User: How does a helical minibinder grip a surface that mixes aromatic rings with serines and acidic groups, where covering a polar atom means taking away its water? The target is a cyclophilin-like domain-containing protein from Lactobacillaceae.

Target sequence: MKKISIEVQGKLYLAELEESKVSNEIQEQLPLNLKLNRSGSNEYYNSLPKSIKATANGTSHVQPGYIYYFAGSNAFSLNFADLNISPYSVIEIGRIVDSSLIEVLINGPETIDIKITLL

Starting binder: SERRRLRREAKRVLRLLRREIRRARRALNGSNGAGAEEERRRLQLAEAIHGRIRFDLAHLDEDDEEDAERRAEALAEHIRVFREHMPDLAEQLQ

This is the structural model for those sequences.
Amino acid sequence: MKKISIEVQGKLYLAELEESKVSNEIQEQLPLNLKLNRSGSNEYYNSLPKSIKATANGTSHVQPGYIYYFAGSNAFSLNFADLNISPYSVIEIGRIVDSSLIEVLINGPETIDIKITLL
Amino acid sequence: SERRRLRREAKRVLRLLRREIRRARRALNGSNGAGAEEERRRLQLAEAIHGRIRFDLAHLDEDDEEDAERRAEALAEHIRVFREHMPDLAEQLQ
């Protein structure tokens, strides 16, 4: 696992990214500033600036505090709910370590600006 | 054009999904039990489809032609998922 910080609303939260081919391509794009859109009842997401060439097996069962990649939109996703999104599938790429960020996401606005930095 | 027709259909699907999401949220506010679980599952799927259609539609014109074609294919796939998994709502497309 590679440690990262996620800055939201001026506060820094600890998270981790996996050392997988998909996650490593995402890490090569860091640091990132993203405007994430709240979508469904479970996530904040938006496109990465560069495409990911690697692939991996995905899951339709998303979990709170996990970080996913959705290949269909080249999207980075912060998930805050436990649900099944079948027939859609996402690739796990990491998790939030500071669980207080999950509460921020659950109660958050329609959009958030985040900054993602390798530690 | 084909892309223009797809855009119009996607907008109609978004409208139907938004109505269904509002209806389901209200129904869940007033109930708890076995019917609530099915309503939750239906709400979750409606929100997932809505979010993906809204995202791809918003980005349809921002890519170069090759990426725009891929995004149009993704948008069409989301509409197909809508028709397959919410056939009662899909019947309201005119």

Expert: It has to bury nonpolar surface while finding partners for the polar groups it covers. All structures and binding effects here are predictions, not experimental findings. Each mutant is compared with the parent, the best design up to that point.

User: What does D56F do, in the binder's second helix?

Expert: It is predicted to bind far worse. D56 hydrogen-bonds to target S73, and the mutant has no reliable placement. Phenylalanine cannot make that bond and may also be too bulky.

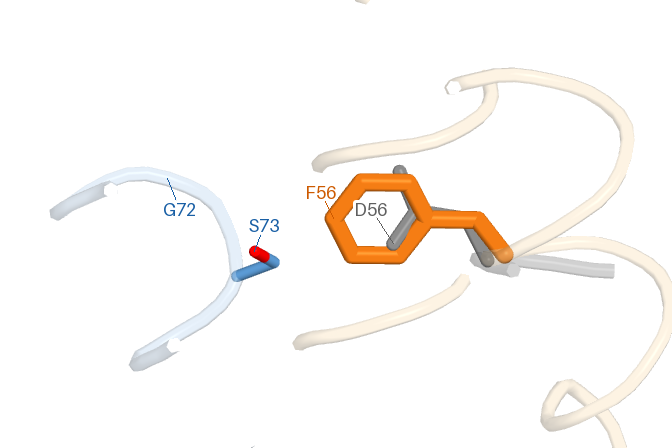
D56F near target G72 and S73, with the old side chain gray, the new one orange and target residues blue. Throughout, dashed lines are the polar contacts of just the one model drawn; some don't hold up in repeat predictions, and the text doesn't count them.

User: And Q44R, earlier in that helix?

Expert: Predicted binding is unchanged. Both side chains rest against target L83, probably through their methylene groups, though binder A48 loses its contact with target Y88. The parent keeps Q44.

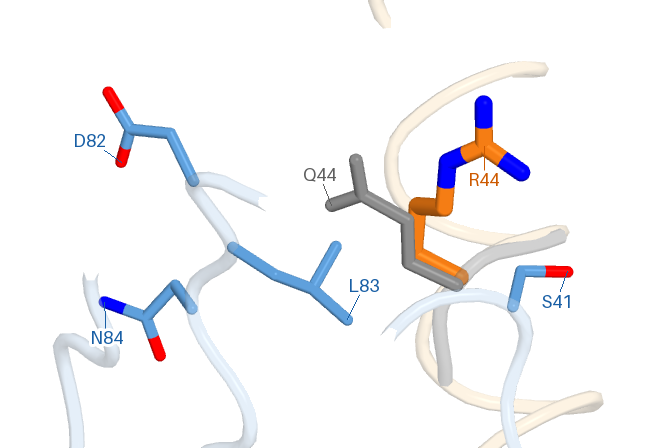
Q44R with target S41, D82, L83 and N84.

User: What about its neighbor, L45D?

Expert: The edit is computed to be strongly unfavorable. L45 only grazes target S86 and P87, yet the mutant finds no dependable pose. So slight a contact hardly explains this; aspartate may destabilize the helix or its packing within the binder.

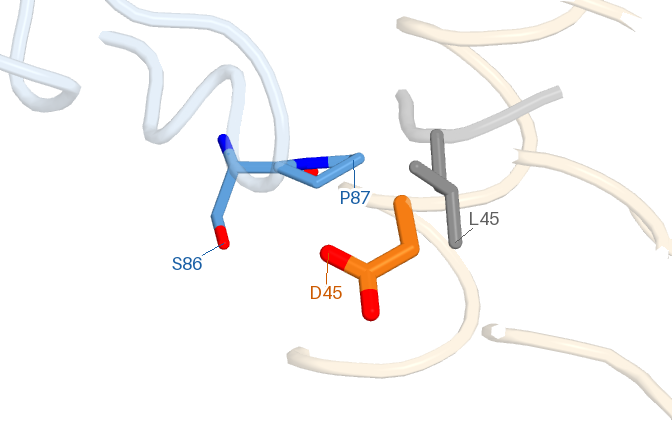
L45D beside target S86 and P87.

User: How does R52Q fare, also in helix 2?

Expert: Predicted binding is sharply reduced. R52 forms a salt bridge with target E43 and lies against target F70 and Y88. Glutamine lacks the charge and reach, which may be why its binding mode is uncertain.

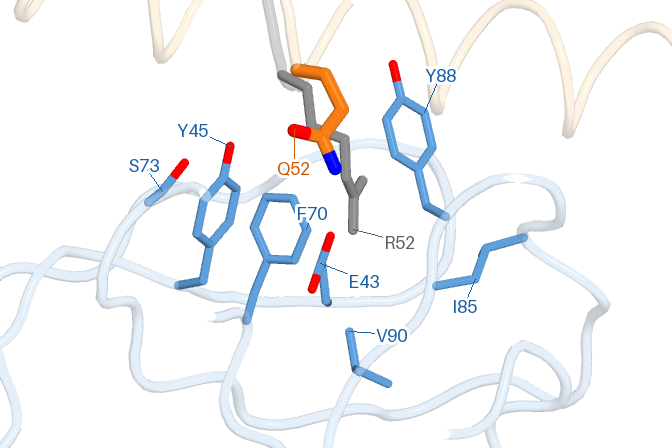
R52Q laid onto the parent's pose, with target E43, Y45, F70 and Y88.

User: What happens one position back, with G51K?

Expert: It is predicted to bind worse. G51 sits just within reach of target S39 and Y45, and the lysine mutant cannot be placed with confidence. There may be little room for a side chain.

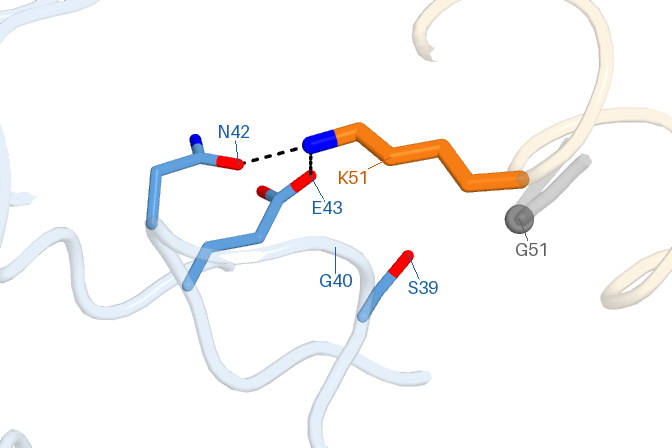
G51K among target S39, G40, N42 and E43.

User: Does E47Q, a turn earlier, change anything?

Expert: It is predicted to be neutral. Glutamine keeps the glutamate's contact with target G40 and its hydrogen bond to target S41, so the charge appears dispensable. E47 stays.

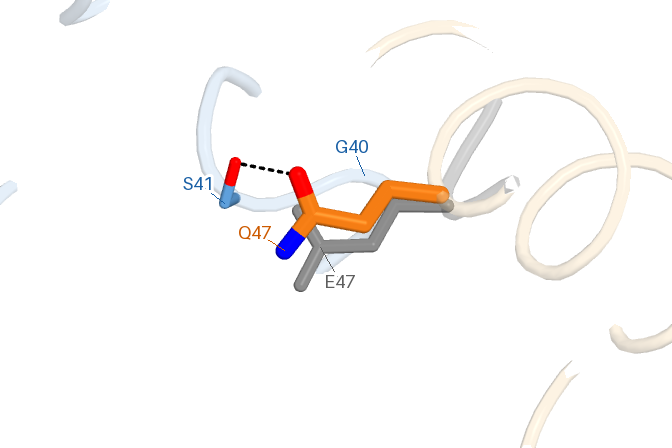
E47Q next to target G40 and S41.

User: What does R52N give?

Expert: This mutant is predicted to bind much worse, with no trustworthy pose. Asparagine is uncharged and even shorter than glutamine, so it presumably cannot span target E43 and the aromatic rings as arginine does.

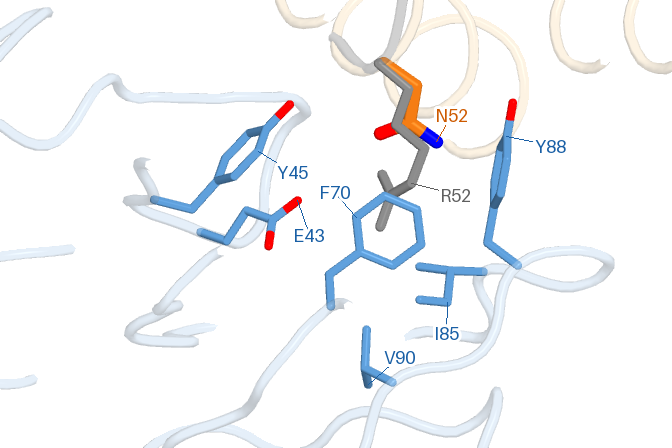
R52N superposed on the parent's pose, with target E43, F70 and Y88.

User: And E47L?

Expert: Predicted binding is essentially unchanged. Leucine gives up the hydrogen bond and only brushes target G40 and S41. That bond seems to add little, perhaps because water serves equally well. The edit is not kept.

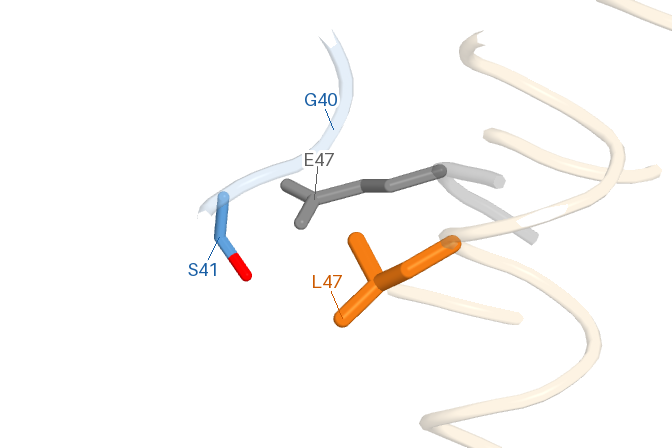
E47L alongside target G40 and S41.

User: Moving to helix 3, what about H78A?

Expert: It is predicted to be highly deleterious. H78 nestles against target F70 and Y88 and hydrogen-bonds to the latter. Alanine offers neither a ring nor a polar group, which plausibly explains why the mutant has no settled position.

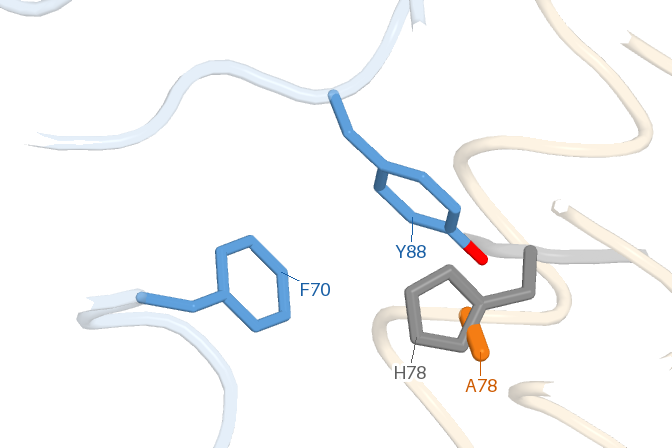
H78A facing target F70 and Y88.

User: Back in helix 2, how does G51Y compare?

Expert: Predicted binding is reduced. Glycine's close approach to target S39 and Y45 gives way to an uncertain pose. As with lysine, crowding is a likely cause.

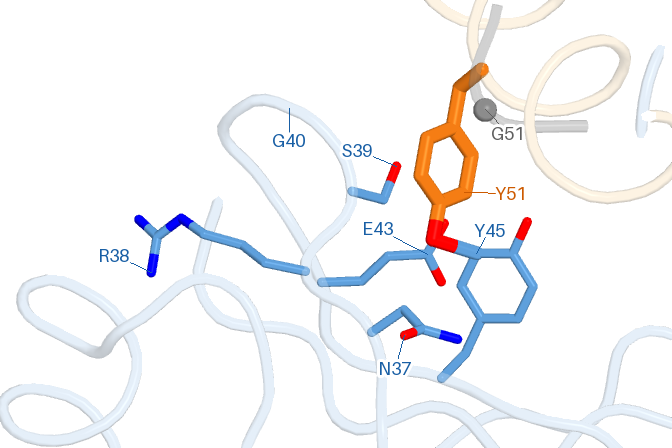
G51Y with target N37, R38, S39, G40, E43 and Y45.

User: What is the outcome of R52V?

Expert: It is computed to be unfavorable, though less severely than glutamine or asparagine. Again the placement is unreliable, so that difference goes unexplained. All three remove the long, positive side chain that pairs with target E43.

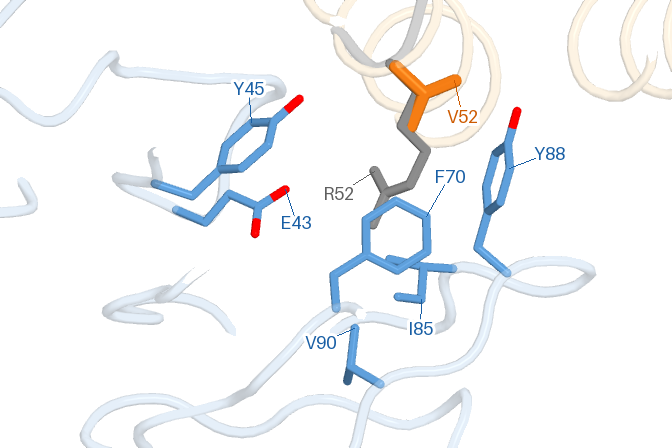
R52V overlaid on the parent's pose, with target E43, F70 and Y88.

User: What about D56R?

Expert: Predicted binding is greatly reduced, and no clear pose emerges. Arginine reverses the charge and adds length, so it probably cannot reproduce the aspartate's hydrogen bond to target S73.

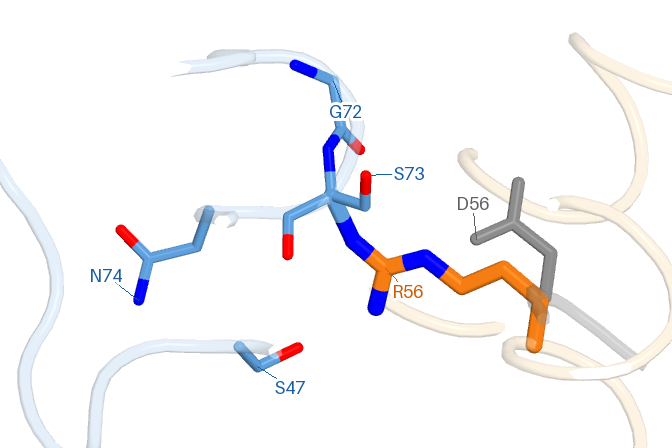
D56R near target S47, G72, S73 and N74.

User: And D56H?

Expert: It too is predicted to bind far worse, without a credible pose. Histidine can form hydrogen bonds, so that ability alone seems insufficient. All three replacements are larger than aspartate and lack its charge, leaving open which matters more beside target S73.

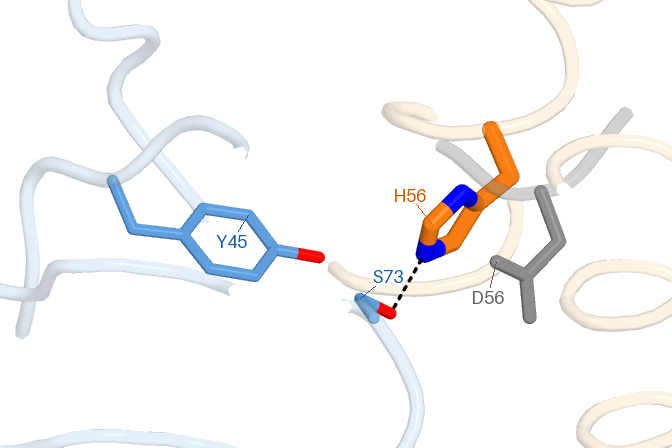
D56H with target Y45 and S73.

User: How does A48L do, in the same helix?

Expert: It is predicted to bind better. Alanine contacts only target Y88, whereas leucine also reaches target I85, probably burying more nonpolar surface. This mutant becomes the parent.

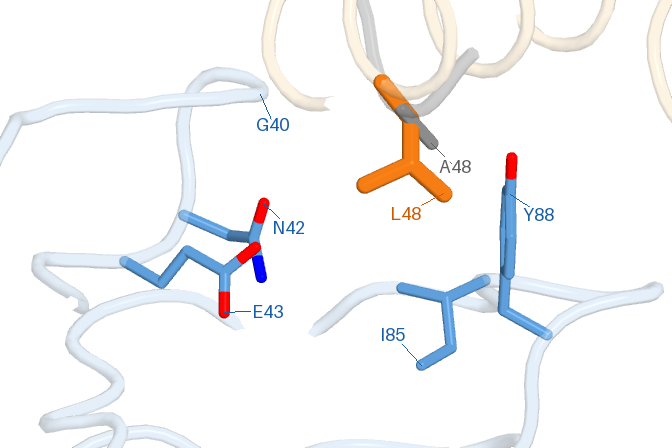
A48L among target G40, N42, E43, I85 and Y88.

User: What does R71H do in helix 3?

Expert: Predicted binding is greatly improved. R71 hydrogen-bonds to target S47, while histidine only skims target S47 and S73, and binder R70 gains a contact with target S73. These changes don't readily explain so large a gain; the shorter side chain may let the helix seat better. The parent now carries A48L+R71H.

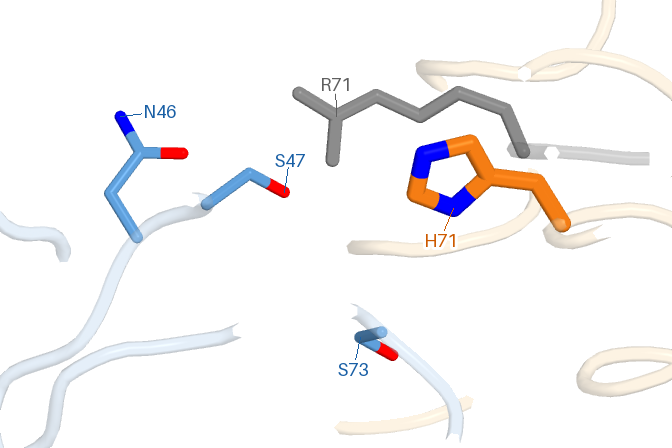
R71H beside target N46, S47 and S73.

User: And I49L, in helix 2?

Expert: The edit is predicted to be deleterious. Leucine makes fuller contact with target Y88 than isoleucine does, but binder R70 loses its contact with target S73. The altered branching may shift the helices, so I49 stays.

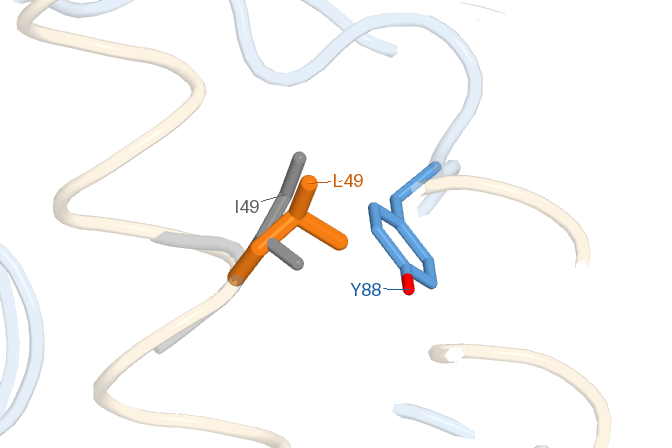
I49L next to target Y88.

User: What about Q92R, in helix 4?

Expert: It is predicted to be neutral. Neither side chain makes lasting contact with the target, and the parent retains Q92.

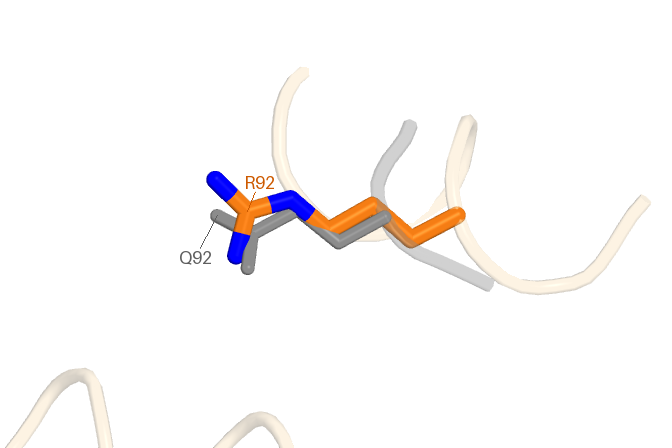
Q92R, with no target residue close enough to draw.

User: How does A74D fare, in helix 3?

Expert: It is computed to be favorable. Alanine scarcely meets target G72, while aspartate fits against it and hydrogen-bonds to target S73, as binder R70 loses its contact with that serine. A short hydrogen-bond acceptor seems to suit this polar patch, and the edit is kept.

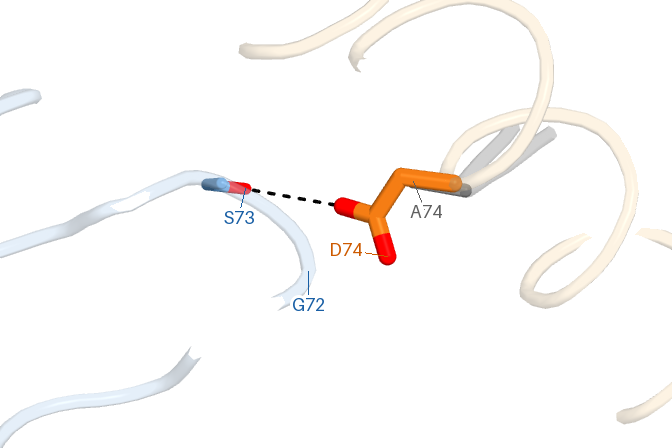
A74D with target G72 and S73.

User: Which design comes out best overall?

Expert: A48L+R71H+A74D, which is predicted to bind far better than the starting binder and has a confidently modelled interface.

Final sequence: SERRRLRREAKRVLRLLRREIRRARRALNGSNGAGAEEERRRLQLAELIHGRIRFDLAHLDEDDEEDAERHAEDLAEHIRVFREHMPDLAEQLQ

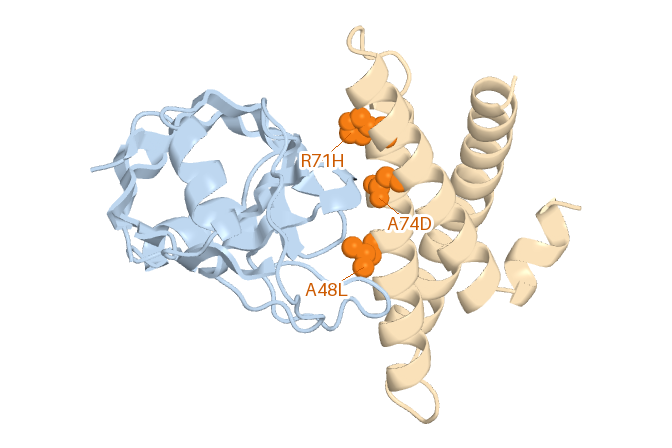
The final complex, with the target pale blue, the binder pale orange and the side chains that differ from the start as orange spheres.

User: So what does this target want from a binder?

Expert: The predictions favor two kinds of contact, supplied by helices 2 and 3. Around target F70, I85 and Y88, they favor leucine at binder position 48, isoleucine at 49, arginine at 52 and a hydrogen-bonding histidine ring at 78. R52 keeps its contact with target F70 in the final model but not its salt bridge, so its length may matter as well as its charge. Around target G72 and S73, they favor short acidic side chains at binder positions 56 and 74, with histidine over arginine at 71.

Binder F55, V81 and H85 add packing, R54 forms a salt bridge with target E110, and R70 hydrogen-bonds to target S51, but no edit tests these residues. Binder positions 44, 47 and 92 tolerate the changes tried. The predictions argue against large side chains at 51 or 56, aspartate in place of L45, leucine at 49, and shortening R52 or H78.